Substitutions in a nanobody modelled against cobyric acid synthase

A lysine is the lone charged residue on the strands of the site examined here, a largely nonpolar surface bordered by loops. The target was cobyric acid synthase from Pseudomonadaceae, possibly a single domain of it, and the binder was a nanobody. All structures and binding outcomes were computational predictions, and none came from an assay.

Target sequence: MKFVLLFTAVISTNDGAALTKLSQEFDSKKACVAAMQADSGQQVDTAPEYPTVRMAIASRYADKYAESNYQQWVCVPKGD

Starting nanobody: EVQLVESGGGLVQAGGSLRLSCVASGIILELQPIAWYRQPPGNERDWVATIVDEYIDYADSVKGRFTVSRDNAKNTLYLQMNSLEPEDTATYYCWDYFRKIWGQGTLVTVSS

The predicted pose of the binder on its target:
Amino acid sequence: MKFVLLFTAVISTNDGAALTKLSQEFDSKKACVAAMQADSGQQVDTAPEYPTVRMAIASRYADKYAESNYQQWVCVPKGD
Amino acid sequence: EVQLVESGGGLVQAGGSLRLSCVASGIILELQPIAWYRQPPGNERDWVATIVDEYIDYADSVKGRFTVSRDNAKNTLYLQMNSLEPEDTATYYCWDYFRKIWGQGTLVTVSS
Repeated sequence: MKFVLLFTAVISTNDGAALTKLSQEFDSKKACVAAMQADSGQQVDTAPEYPTVRMAIASRYADKYAESNYQQWVCVPKGD
Repeated sequence: EVQLVESGGGLVQAGGSLRLSCVASGIILELQPIAWYRQPPGNERDWVATIVDEYIDYADSVKGRFTVSRDNAKNTLYLQMNSLEPEDTATYYCWDYFRKIWGQGTLVTVSS
């Protein structure tokens, strides 16, 4: 099952907002999570708050307001 | 303020169909990993499906019967439920993984 690493960075300023989105495919969840850990520098949550989810996530916030300034990494099954 | 508001629940016969909506405010749904969960009466919340950008993943129990879609202009997520079974009876919720926010839920009852 192939996985996709999705990276999103959102930066909101007084002049507006900037968005960066990047993606990369991997042949397995393990490979995607390893890349996520390497890029984010974080221990990855492979079982988010509820069981059975196949997604893995990591995030970094520029401040305490997650809505306006953040970086996020998501490993998700590519699906069809 | 960030809010998720579910609607569209109701009573439906087994084999029937129903479409749920989740309207968001204070976030851009397109950018967030958002999920549908459901809580059967007297049980824990179970994962149903997750959408991130264009990628959608389904729990095995609903795959082929349920379809997630998103209308970015309306900042609304949909769950199309077909071939409903009594085991699909639950309160259905939207969940934002990064902000850890639930909606209020919408009840779906499937009668035999």

Numbering runs sequentially along each chain, without an antibody scheme. Each variant was made from, and compared with, the best design so far, termed the working design. Substitutions always refer to the binder.

1. For Y55V+R99Q, the predicted verdict on binding was strongly unfavorable. In the starting design, Y55 of CDR2 lay across target V4, L6, V76 and K78, and R99 of CDR3 rested against target E67. The variant had no reliable pose. Valine may have been too short to cover the tyrosine's patch, although the lost charge could also have mattered.

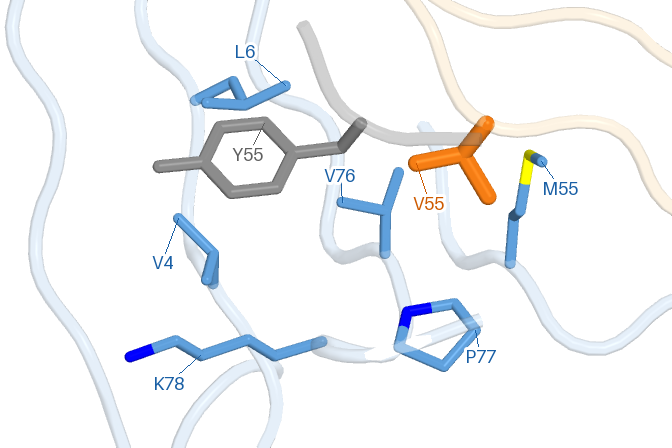
Y55V near target V4, L6, V76 and K78, with the old side chain gray, the new one orange and target residues blue. These views use one predicted model apiece and draw its polar contacts as dashes; the description keeps to bonds found in a majority of the models.

2. D57E+F98T was read as a probable loss in affinity. E57 in CDR2 preserved the salt bridge to target R54. F98 in CDR3 had contacted target I57, A58, S59, Q72 and V74 and made a backbone hydrogen bond to Y61, whereas threonine reached only Q72. Lost nonpolar coverage was the likelier cause.

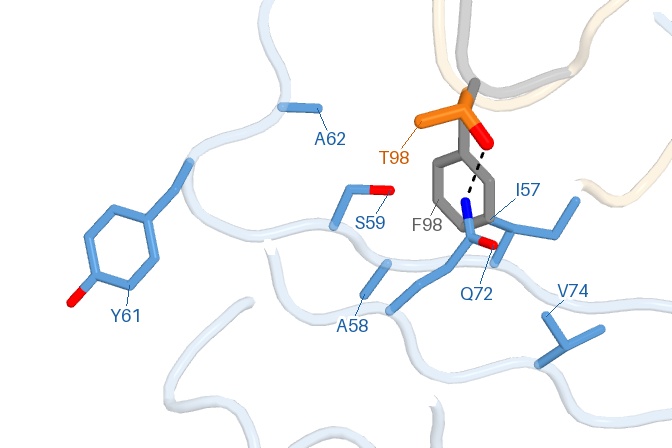
F98T with target I57, S59, Y61, Q72 and V74.

3. With V52I+F98Y, modelled binding fell steeply. V52 in CDR2 had sat against target L6 and V74, and no dependable pose remained. Both substitutions enlarged a side chain already in contact with the target, so crowding was plausible at either position.

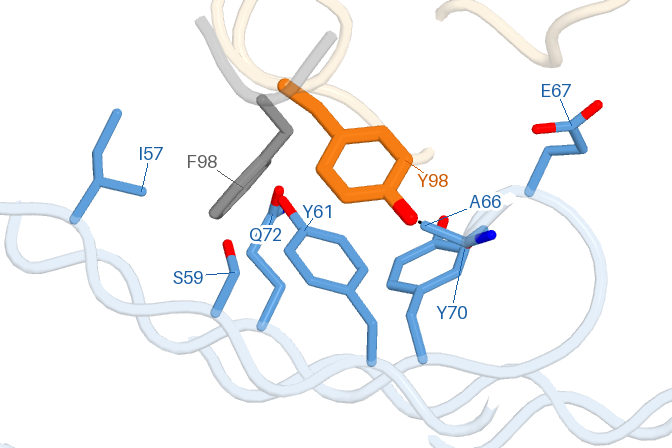
F98Y with target I57, S59, Y61 and Q72.

4. W95L+F98L was expected to leave binding about as it was, and the starting design was retained. In CDR3, L95 kept the tryptophan's contact with target Y50 but lost E49, while L98 lay against target I57, S59, A62 and Q72. A sizeable aliphatic residue could apparently stand in for phenylalanine, at least in this pairing.

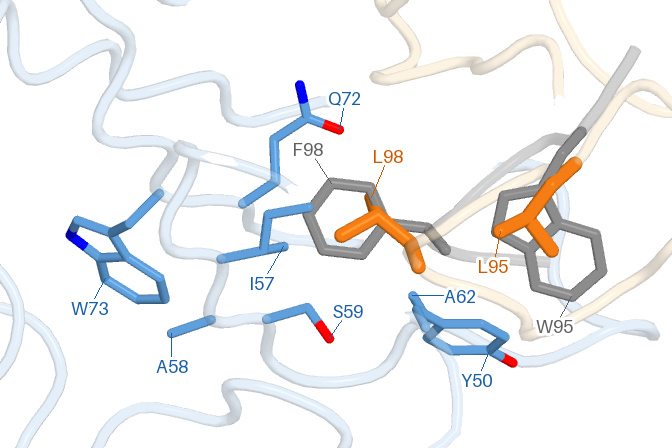
W95L+F98L with target Y50, I57, S59, A62 and Q72.

5. The computed verdict on P33A+R99N was strongly unfavorable. P33 in CDR1 had touched target M55, and R99 target E67, but the variant could not be placed with confidence. Removing proline may have loosened the loop, an effect inseparable here from shortening and neutralizing residue 99.

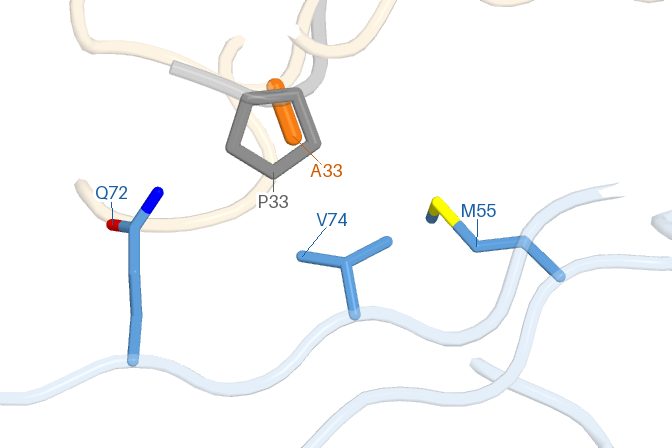
P33A laid onto the earlier pose, near target M55, Q72 and V74.

6. D57H+R99K emerged as a probable gain in affinity and became the working design. Histidine gave up the salt bridge to target R54, but lay against V53 and P77 and hydrogen-bonded to D80 and the P77 backbone. K99 exchanged contact with target E67 for a hydrogen bond to the A66 backbone. Both residues suited the exposed polar groups of target loops, though neither could be credited alone.

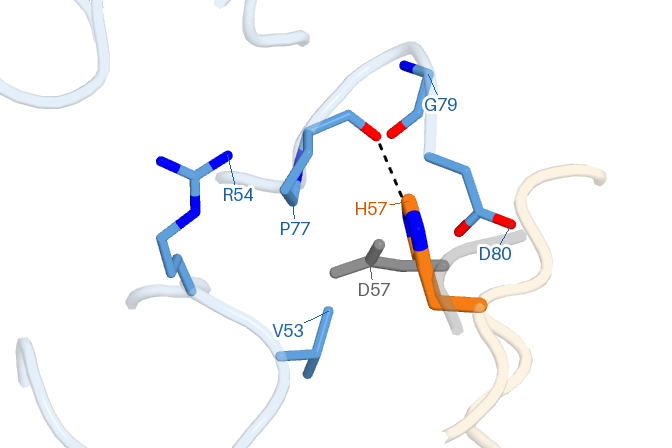
D57H with target V53, R54, P77 and D80.

7. When L31I+I34L was introduced into CDR1, predicted binding rose, and both substitutions were carried forward. I31 retained the leucine's contacts with target T8, L19 and K21 and added Y70. Residue 34 had no persistent target contact before or after. Nearby, binder I28 settled onto target V10 and L19, and binder E30 formed a salt bridge with K21, suggesting a better seating of the whole loop.

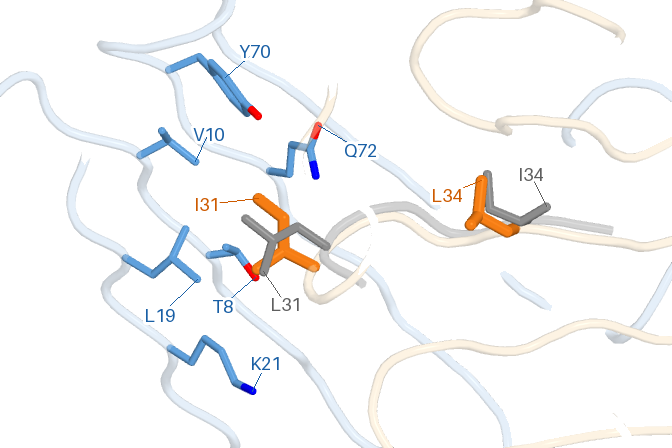
L31I+I34L with target T8, V10, L19, K21 and Y70.

8. T50D+Y55E, in CDR2, was expected to weaken binding. D50 traded contact with target V53 for a salt bridge to R54. E55 kept target V76 and K78 and hydrogen-bonded to the G79 backbone, but left V4 and L6. The new polar interactions apparently failed to repay the lost hydrophobic contact.

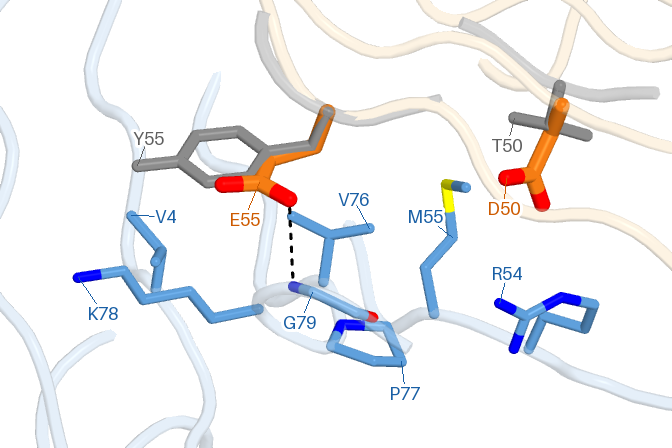
T50D+Y55E with target V4, R54, V76, K78 and G79.

9. For I28S+H57E, the modelled verdict was sharply unfavorable. Serine lost the hold of I28 on target V10 and L19, while E57 left target V53, P77 and G79 for a salt bridge with R54. The pose shifted, and binder E30 and I31 both parted from target K21. Weakening two separate anchors may have allowed the movement.

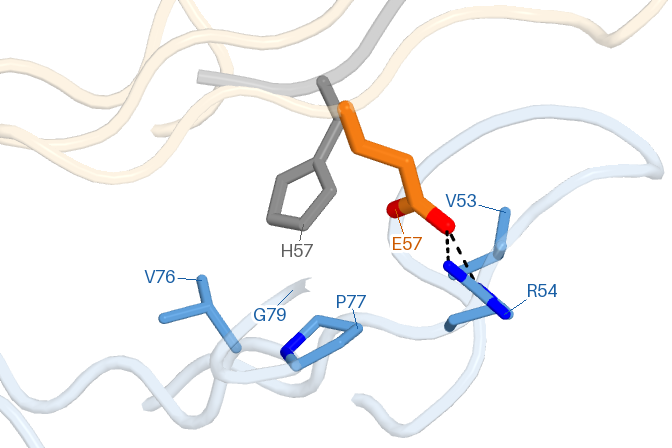
H57E with target V53, R54, P77 and G79.

10. E30Q+V52S was read as a probable large loss in affinity. It removed the charge paired with target K21 and put a small polar residue where valine had met target L6, V74 and V76. No credible pose was obtained, and either change could have been responsible.

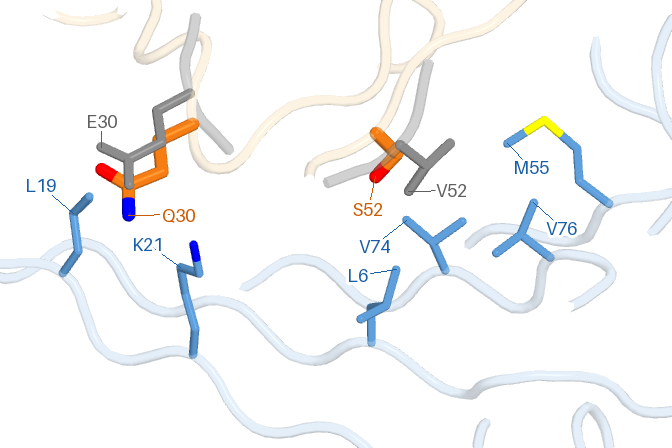
E30Q+V52S laid onto the earlier pose, near target L6, K21, V74 and V76.

11. With I31S+P33D, computed binding dropped severely. I31 had spanned target T8, L19, K21 and Y70, and P33 had by then come to rest on target V74. The variant had no trustworthy pose, but serine and aspartate were presumably poor partners for these mostly nonpolar surfaces.

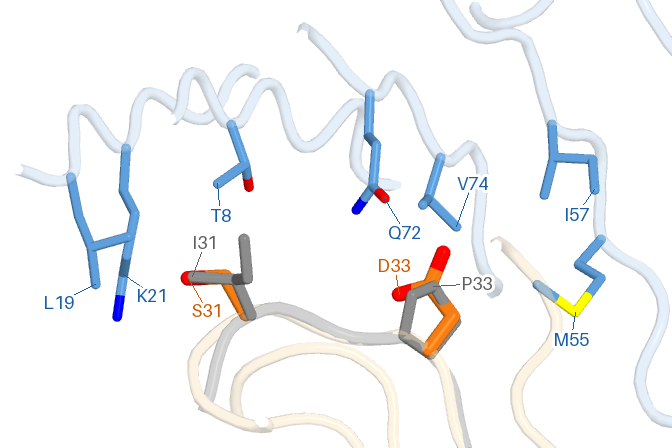
I31S+P33D laid onto the earlier pose, near target T8, L19, K21 and V74.

12. D53N+F98Y was expected to weaken binding greatly. D53 in CDR2 had touched target L6 and formed a salt bridge with K21, which neutral asparagine could not reproduce. As in variant 3, a design bearing Y98 lacked a reliable pose. The added hydroxyl therefore came under suspicion, although it was never tested alone.

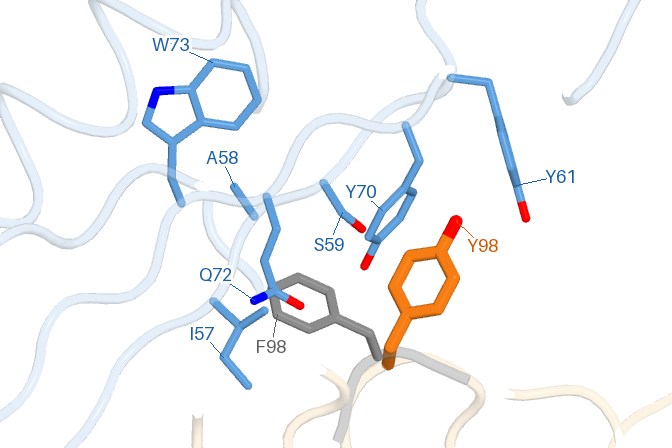
F98Y with target I57, A58, S59, Y61 and Q72.

13. The predicted verdict on I31T+F98E was strongly unfavorable, and no convincing pose was found. Threonine kept the branching of I31 but offered target L19 and Y70 less hydrocarbon. Glutamate brought a charge to where F98 had covered target I57 and V74, probably at a high cost in desolvation.

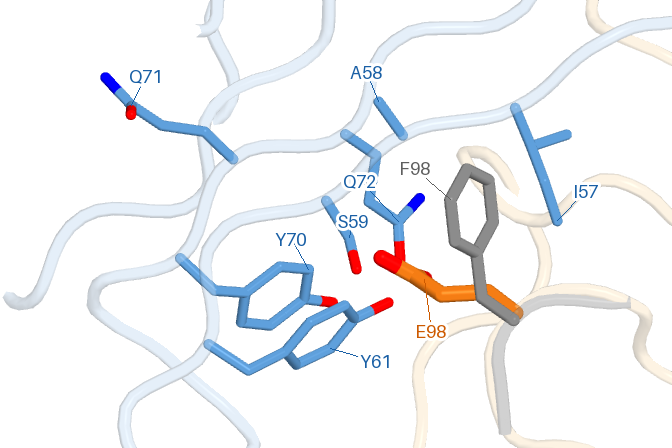
F98E laid onto the earlier pose, near target I57, S59, Y61 and Q72.

14. I31L+F98G registered as a probable large loss in affinity. Glycine only grazed target Q72, vacating the phenylalanine's site. L31 kept target T8 and L19 and made a backbone hydrogen bond to Q72, but lost K21 and Y70; the contacts gained by binder I28 and E30 also disappeared. Since earlier working designs had accommodated L31, the missing ring probably accounted for much of the decline.

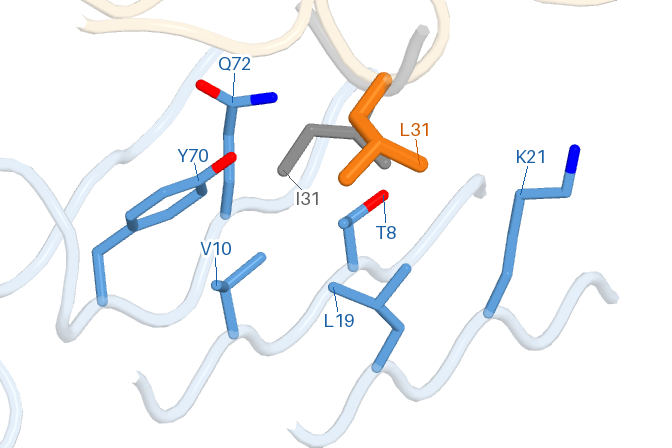
I31L with target T8, L19, K21, Y70 and Q72.

15. When G26Y+I28V was made in CDR1, modelled binding went down. G26 had scarcely reached target E67, and tyrosine found no lasting partner. V28 lost target V10 and L19, and binder I31 slipped off L19 and K21. Valine may have been too short, or the loop may have needed the flexibility of glycine.

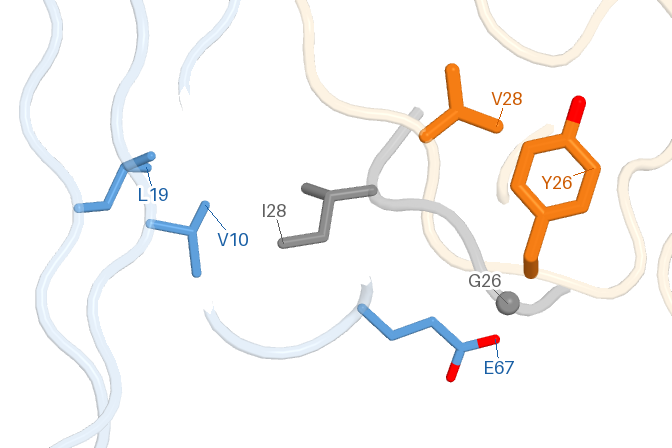
G26Y+I28V with target V10, L19 and E67.

16. E30K+K99R was expected to weaken binding substantially. Residue 30 lost its salt bridge to target K21, whose charge it now shared, and binder I28 left target V10 and L19. R99 formed a salt bridge with target E67 in place of the lysine's contacts with Y61 and K64 and its hydrogen bonds to the K64 and A66 backbone. Repulsion near K21 was a plausible cause.

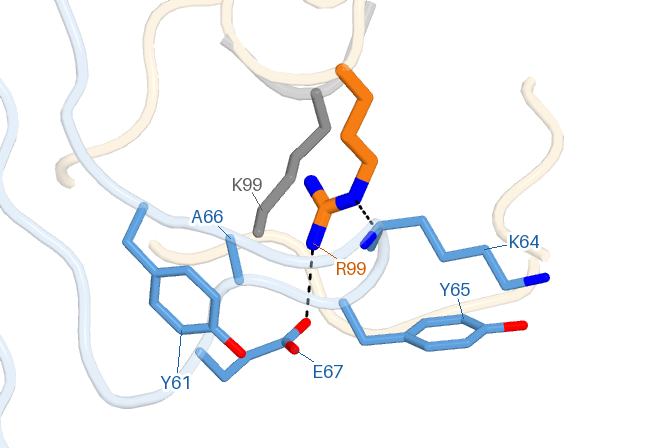
K99R with target Y61, K64, A66 and E67.

17. For Y97D+K99R, the computed verdict was neutral, and the working design stood. In CDR3, D97 exchanged the tyrosine's contact with target M55 for contacts with T52 and I57, including a hydrogen bond to T52. R99 here preserved the hydrogen bonds to the target K64 and A66 backbone. This tolerance of arginine pointed to E30K as the main liability in variant 16.

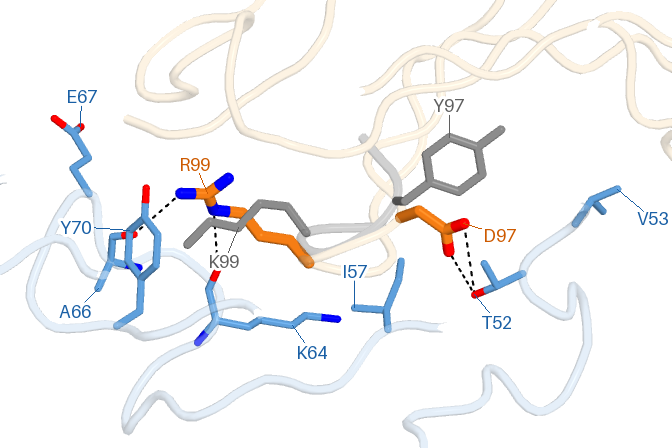
Y97D+K99R with target T52, I57, K64 and A66.

18. I31Q+P33N was read as a probable large loss in affinity. Amides replaced the side chains that had covered target T8, L19, K21, Y70 and V74, and the complex could not be modelled with confidence. As in variant 11, polar residues at both positions appeared ill suited to the strands.

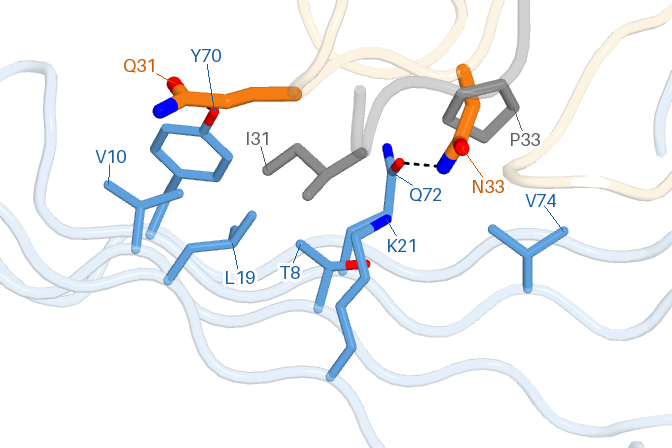
I31Q+P33N with target T8, L19, K21, Y70 and V74.

The best design was variant 7, carrying L31I+I34L+D57H+R99K. Its predicted binding was far better than that of the starting design, although confidence in its interface was only moderate.

Final nanobody: EVQLVESGGGLVQAGGSLRLSCVASGIILEIQPLAWYRQPPGNERDWVATIVDEYIHYADSVKGRFTVSRDNAKNTLYLQMNSLEPEDTATYYCWDYFKKIWGQGTLVTVSS

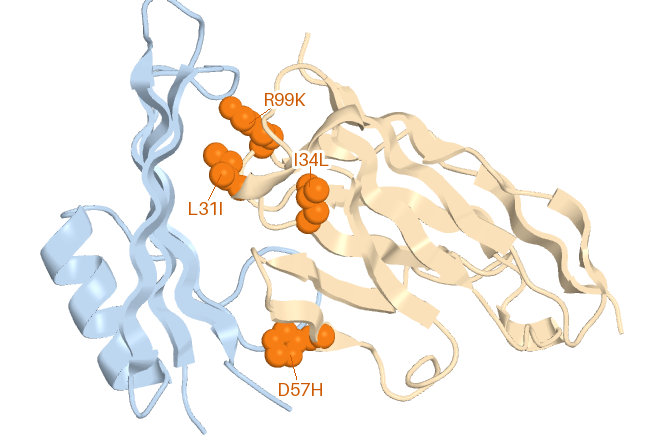
The final complex, with the target pale blue, the binder pale orange and side chains differing from the start as orange spheres.

Because substitutions always came in pairs, preferences at single positions remained inferences. The predictions favored hydrophobic coverage of the target strands: binder I28 and I31 around target L19, P33 on V74, V52 and Y55 around L6 and V76, and phenylalanine, or possibly leucine, at binder position 98 against I57 and Q72. They also favored acidic residues at binder positions 30 and 53, both facing target K21. Along the target loops, they favored histidine at binder position 57 near P77, and lysine, or perhaps arginine, at 99 bonding to the K64 and A66 backbone, while positions 95 and 97 appeared more permissive. They disfavored shrinking the hydrophobic anchors or making them polar, tyrosine at 98, removing or reversing the charges opposite K21, and giving up nonpolar contact for a salt bridge to target R54.